# Designing a minibinder for a Rhodobacterales metal-binding protein

This site on a Rhodobacterales metal-binding protein posed a mixed chemical problem. Its strands and loops placed hydrophobic side chains beside arginines and exposed backbone groups, so a binder had to cover greasy surface without leaving polar atoms unpaired. Nothing was measured in a lab: every structure and outcome here was a computed prediction.

Target sequence: MRPEKGDAVISVCANCEGGVALYEALGALVGDEPLRLVPCMNACAQGGALAIREPGREAYLFGGVSAAMAPDLVTFLRLYRAAPKGRIEDARPMGALRHCLIGRIPA

Starting 91-residue binder: GPNFINVIVTDPKGNKYSIIIEADPDYVTEEDRQRIIELAKQGDLEGLKRFLERIADRPGKDFRAMAVWRLDSNNYPLPPPVIVVKFKNYQ

Modelled complex:
């Protein structure tokens, strides 16, 4: 499977402190990606929450994500799209974001 | 479209779990969410799995999936997931 830009849906929690700022920072970097601001994901205790989901690929949920990490999320998207079934084996290029993972749903 | 809900729960033995639910906004009710939290807080993983499977059997228009991960002391999800439940048409 070879996902196209815009196949992944990026959902950012509106209710978390800094969530709107994260949404805006990410939107400025990704342009035409399906990016949406969603109601509570119940993950605000850790800071900004966001999820990435594409059909047939592993879903990822991150917490504690700040707007400053938006470039790391762009790196995540590149790795996600290149990885078979969206399963990223080497998270080091994502910088601080790699420590924000709080869950996955296997493909 | 579907939304994601996370619940982090510690059971009485100190085991920490991350529960992720991908479902239509109205598919998983507040009552369902509270029941999920109760079962996880009791450490009743078999009961939790059966409850999640019952939710997954409900008729719906969108794909739904749920996963439960044990967390390490740094809150990182430890493979493999302890529960994975997917709607039969999950894509």
């Amino acid at each position: 499977m070879r996902p196209e830009k815009g196949d992944a849906v990026i959902s950012v929690c509106a209710n978390c402190e800094g969530g709107v700022a994260l949404y805006e920072a990410l939107g400025a970097l990704v342009g035409d990606e399906p990016l949406r601001l969603v109601p509570c994901m119940n993950a605000c205790a850790q800071g900004g929450a966001l999820a990435i989901r594409e059909p047939g690929r592993e879903a990822y949920l991150f917490g504690g994500v700040s707007a400053a990490m938006a470039p790391d999320l762009v790196t995540f998207l590149r790795l996600y799209r290149a990885a078979p079934k969206g399963r990223i084996e080497d998270a080091r290029p994502m910088g601080a974001l790699r420590h924000c993972l709080i869950g996955r749903i296997p493909a | 479209g579907p939304n994601f809900i996370n619940v982090i729960v510690t059971d009485p033995k100190g085991n920490k779990y991350s529960i992720i639910i991908e479902a239509d906004p109205d598919y998983v009710t507040e009552e369902d969410r509270q029941r999920i939290i109760e079962l996880a807080k009791q450490g009743d993983l078999e009961g939790l799995k059966r409850f999640l499977e019952r939710i997954a059997d409900r008729p719906g228009k969108d794909f739904r999936a749920m996963a439960v991960w044990r967390l390490d002391s740094n809150n990182y999800p430890l493979p493999p997931p302890v529960i994975v439940v997917k709607f039969k048409n999950y894509q």

Each variant was built on the best design so far, called the template.

## 1. Positions 4, 62 and 63

Replacing F with W at position 4, D with G at 62 and F with M at 63 was predicted to be beneficial. The larger ring kept target A51, R53 and A59 and also reached I105, while neither loop position made steady contact. Extra burial may have helped, but no replacement was isolated. This became the template.

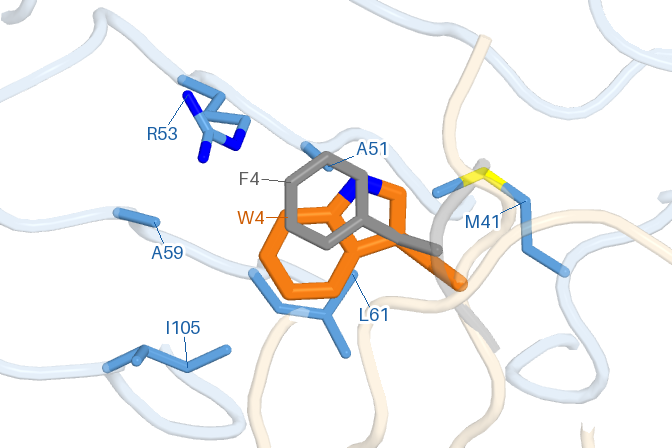
F to W at position 4 near target A51, R53, A59 and I105, with the old side chain gray, the new one orange and target residues blue. Each close-up shows one of several predicted models, with close polar atoms joined by dashes; the text follows the consensus of the predictions, so the two can differ.

## 2. Positions 76, 77 and 90

Y to M at position 76, P to Y at 77 and Y to F at 90 scored far below the template. Binder Y76 and P77 had covered target L101, with P77 also meeting I102 and G103, while binder Y90 lay against target I105. No reliable complex emerged. Losing proline's rigidity may have loosened the loop.

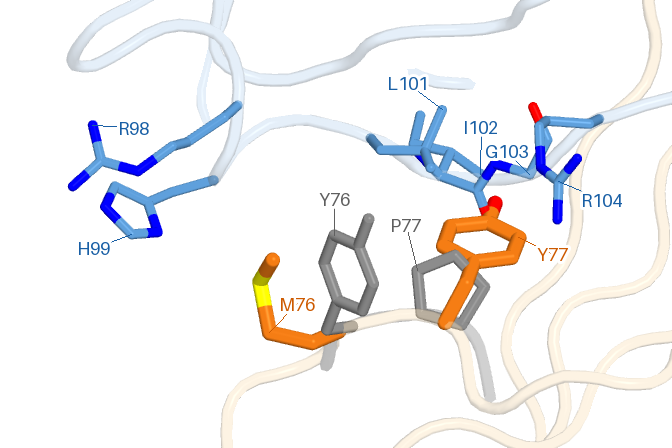
P to Y at position 77 and Y to M at 76, overlaid on the template's pose near target L101 and I102.

## 3. Positions 4, 9 and 25

W to F at position 4, V to I at 9 and P to E at 25 were favored by the calculation. The restored phenylalanine contacted target A51, A59 and I105, so tryptophan was unnecessary for that reach. Binder I9 made no steady contact, and E25 grazed target R36, perhaps adding some charge attraction. All three were carried forward.

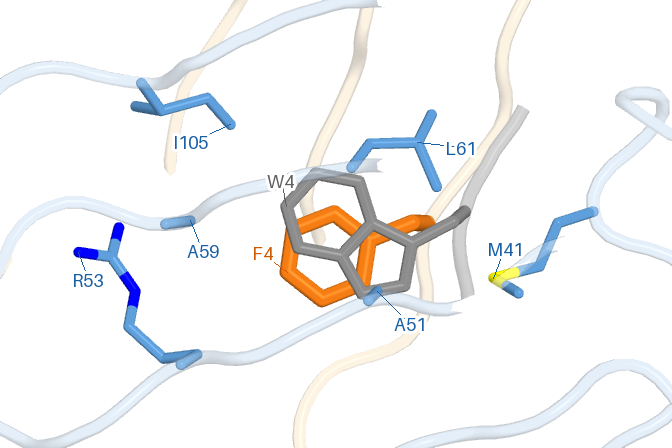
W to F at position 4 beside target A51, A59 and I105.

## 4. Positions 4, 33 and 65

F to L at position 4, R to S at 33 and A to Y at 65 were strongly disfavored, and the binder could not be placed reliably. Leucine may have underfilled F4's space over target A51, A59 and I105, or tyrosine may have crowded I105 where alanine had fitted. Binder R33, in the helix, had only brushed target C40 and N42.

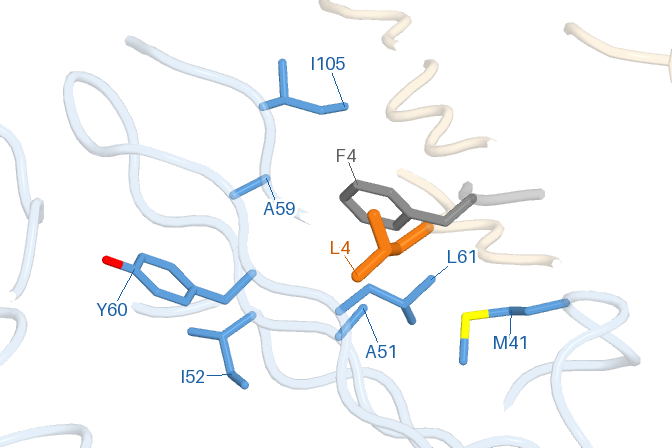
F to L at position 4, overlaid on the template's pose near target A51, A59 and I105.

## 5. Positions 18 and 33

With S to D at position 18 and R to K at 33, the variant was predicted to bind far worse. Binder S18, on the second strand, had hydrogen-bonded to the backbone of target I102. Aspartate cannot donate a hydrogen bond as serine can, a likelier problem than the conservative change at peripheral position 33, although no dependable structure was available to check.

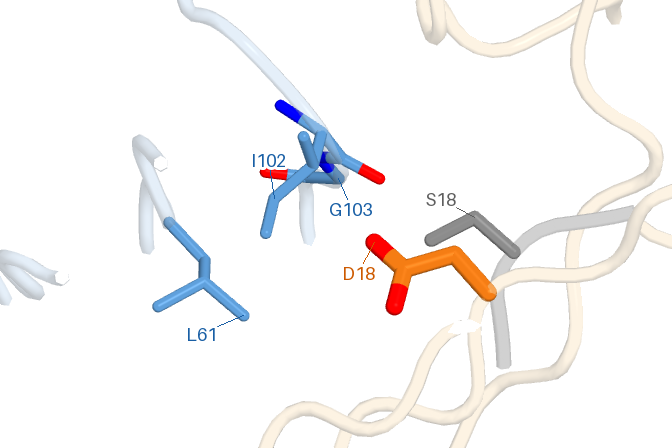
S to D at position 18, overlaid on the template's pose near target L61, I102 and G103.

## 6. Positions 77 and 90

P to S at position 77 with Y to Q at 90 was predicted to be strongly deleterious. Proline had rested on target L101 and I102, whereas serine only skimmed E89. Binder Y76 also left target L101, though binder L78 moved onto it. Position 90 lacked steady contact before and after, which suggested that the loop rearrangement mattered more.

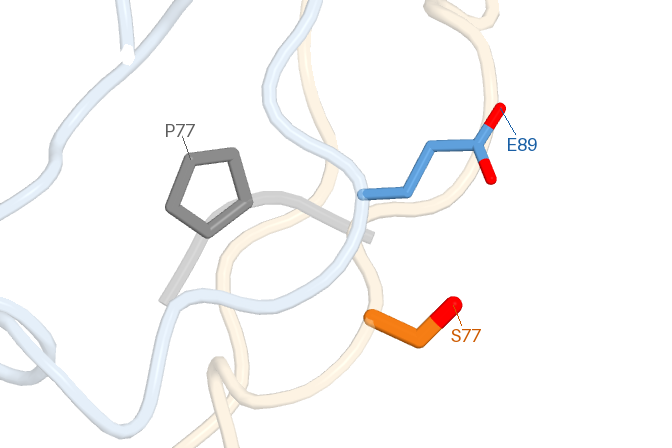
P to S at position 77 near target E89, with the template overlaid on the variant's pose.

## 7. Positions 69 and 86

W to Q at position 69 and K to L at 86 scored far below the template. Tryptophan had lain against target R104 and hydrogen-bonded to its backbone, but glutamine hardly reached that strand. Leucine contacted target P106 but could not keep lysine's bond to the A107 backbone. Either lost hydrogen bond could have contributed.

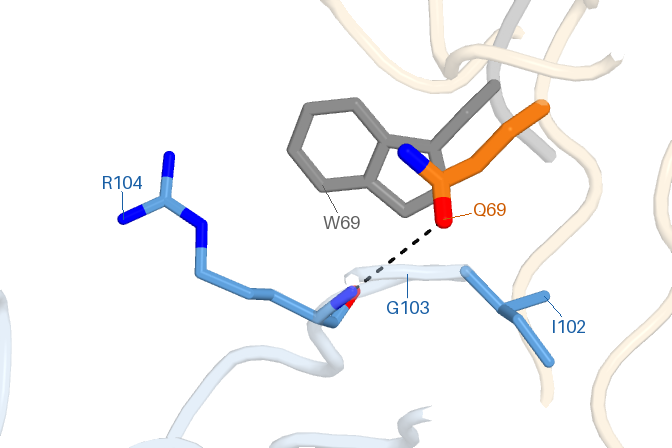
W to Q at position 69 beside target I102, G103 and R104.

## 8. Positions 22, 76 and 84

E to Q at position 22, Y to F at 76 and V to L at 84 were disfavored by the calculation. Binder F76 and L84 retained their contacts with target L101 and P106, respectively. The salt bridge to target R53 became a hydrogen bond from neutral glutamine, making lost charge pairing a plausible cause.

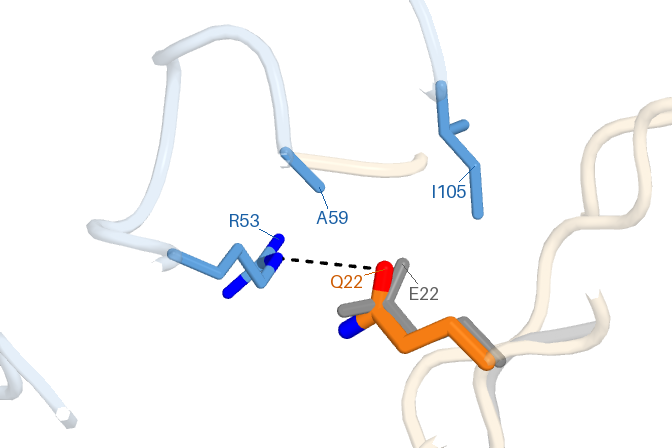
E to Q at position 22 beside target R53, A59 and I105.

## 9. Positions 4, 6 and 86

F to Q at position 4, N to Q at 6 and K to R at 86 gave much worse predicted binding and no trustworthy complex. A polar amide probably suited F4's hydrophobic patch poorly. Longer side chains may also have disturbed binder N6's backbone pairing with target M41, or binder K86's bond to target A107.

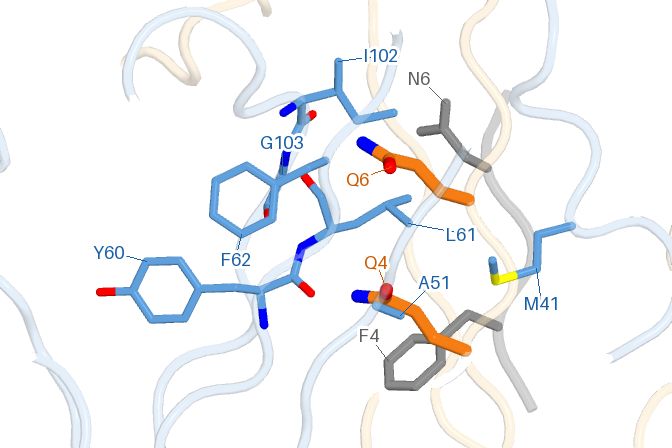
F to Q at position 4 and N to Q at 6, overlaid on the template's pose near target M41, A51 and L61.

## 10. Positions 22, 25 and 33

E to Q at position 22, E to K at 25 and R to L at 33 were heavily disfavored. The binder shifted, the salt bridge to target R53 disappeared, and none of the new residues held a steady contact. Removing two acids and adding a lysine near target R53 and R36 probably spoiled the charge match.

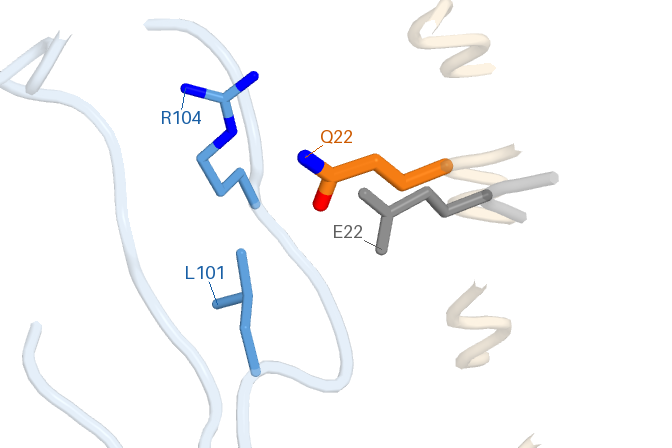
E to Q at position 22 near target L101 and R104, with the template overlaid on the variant's pose.

## 11. Positions 22, 33 and 86

The variant with E to W at position 22, R to V at 33 and K to V at 86 scored far below the template. Its placement was uncertain, but tryptophan could not form the salt bridge to target R53, nor could valine's side chain hydrogen-bond to target A107. Hydrophobic bulk seemed a poor substitute for these polar links.

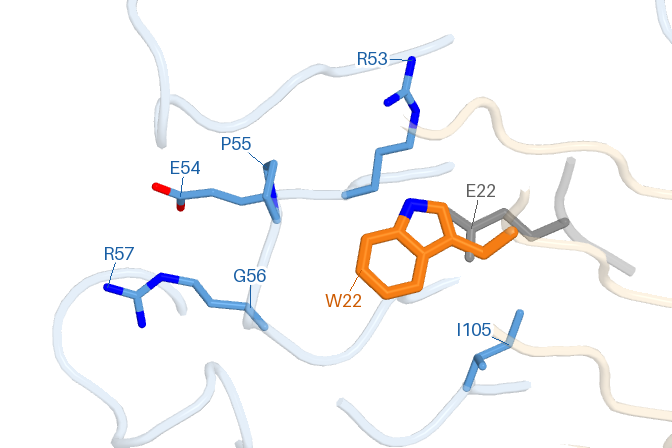
E to W at position 22 near target R53, P55 and I105.

## 12. Positions 8 and 75

I to L at position 8 and N to D at 75 scored above the template. Neither the strand position nor the loop position contacted the target steadily, before or after. Elsewhere, binder I5 met target M41 and binder K86 gained a bond to the target P106 backbone, while binder F4 lost target I105. The contacts did not clearly explain the gain. Both replacements entered the template.

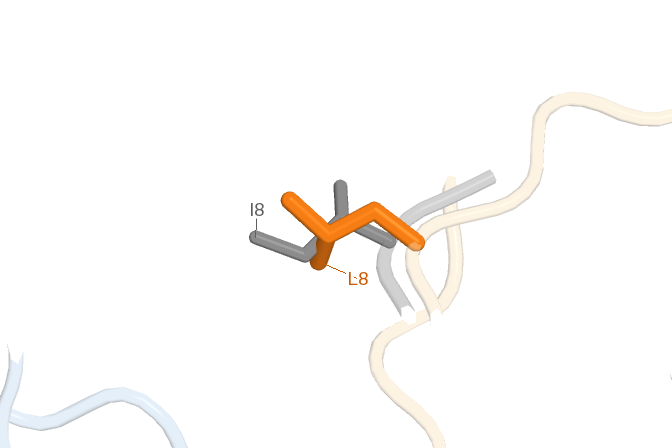
I to L at position 8, with no target residue close enough to draw.

## 13. Positions 67 and 90

A to G at position 67 and Y to G at 90 were predicted to be highly deleterious, leaving no credible binding arrangement. Both old side chains had touched target I105, and the tyrosine also lay against R53. Glycine removed that packing and, at 67, may have destabilized the binder's third strand.

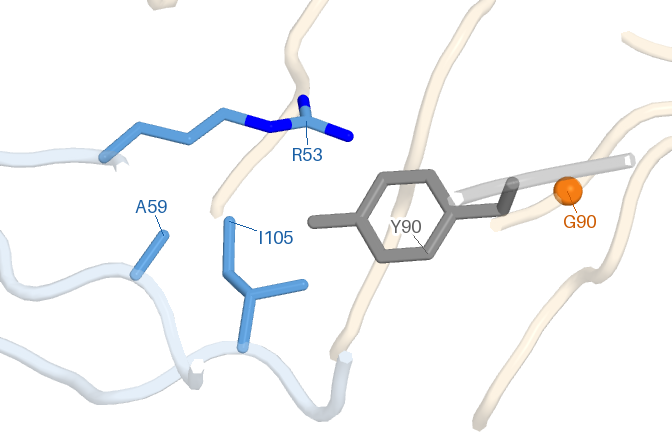
Y to G at position 90 beside target R53, A59 and I105.

## 14. Positions 7 and 77

V to N at position 7 with P to F at 77 was predicted to bind far worse. Valine had grazed target N42, and proline had covered L101 and I102. The binder moved, and neither new residue made steady contact. Asparagine may have weakened the first strand, or phenylalanine may have reshaped the loop.

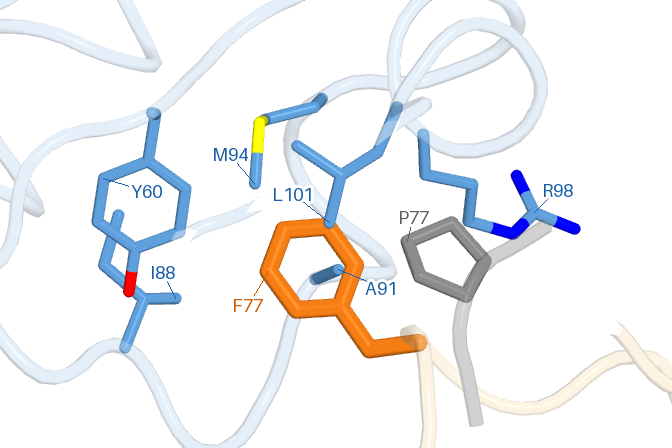
P to F at position 77 near target M94, R98 and L101, with the template overlaid on the variant's pose.

## 15. Positions 4, 20 and 86

F to Q at position 4, I to V at 20 and K to Y at 86 were strongly disfavored, with no reliable placement. Binder I20 had sat against target L61, I102, G103 and I105. Shortening it while removing F4's ring probably depleted the hydrophobic center, and the lysine that bonded to target P106 and A107 was also gone.

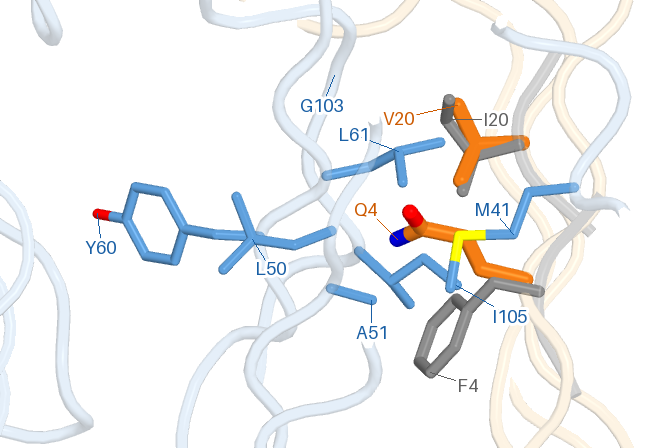
I to V at position 20 and F to Q at 4, overlaid on the template's pose near target A51, L61 and I105.

## 16. Positions 63, 69 and 77

M to W at position 63, W to Y at 69 and P to F at 77 scored far below the template. Binder W63 made no steady contact, and Y69 still touched target R104 but lost the backbone hydrogen bond. Binder F77 spread across target L101 through R104, while binder F4 lost target R53 and A59. Broader loop contact apparently did not compensate.

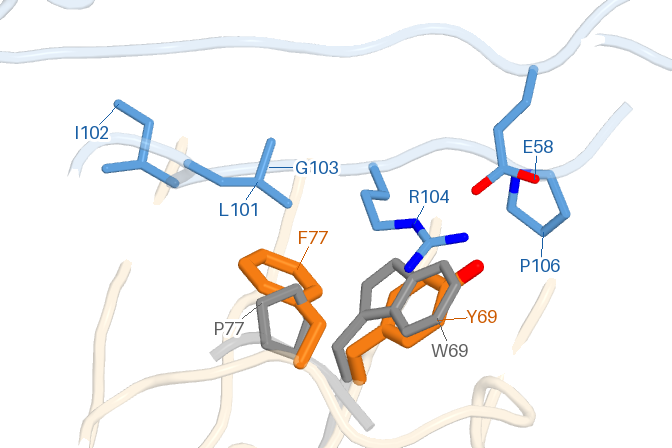
P to F at position 77 and W to Y at 69 near target L101, R104 and P106, with the template overlaid on the variant's pose.

## The best design and what the target wants

Variant 12 was best overall and was predicted to bind far better than the starting design. It retained L8, I9, E25, G62, M63 and D75. None made steady target contact, so any benefits were presumably indirect.

Final sequence: GPNFINVLITDPKGNKYSIIIEADEDYVTEEDRQRIIELAKQGDLEGLKRFLERIADRPGKGMRAMAVWRLDSNDYPLPPPVIVVKFKNYQ

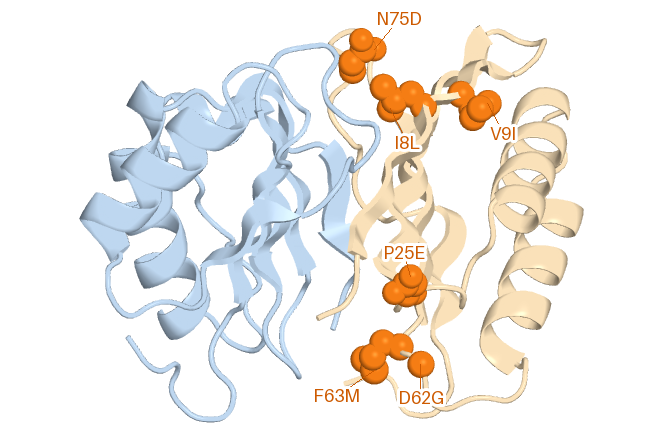
The final complex, with the target pale blue, the binder pale orange and side chains that differ from the start as orange spheres.

Because replacements came in groups, preferences at single positions remained inferences. The predictions favored a hydrophobic center over target A51, A59, L61 and I105, supplied by an aromatic residue at binder position 4, isoleucine at 20 and alanines at 65 and 67. Beside it, binder Y76 and P77 covered target L101.

Around that center, they favored specific polar partners: binder N6 pairing its backbone with target M41, an acid at 22 facing target R53, and binder S18, W69 and K86 bonding to the target backbone at I102, R104 and P106/A107, respectively. The changes to avoid, going by these predictions, were removing the ring at 4, the proline at 77 or the charge at 22, replacing those hydrogen-bonding side chains, and cutting packing residues down to glycine.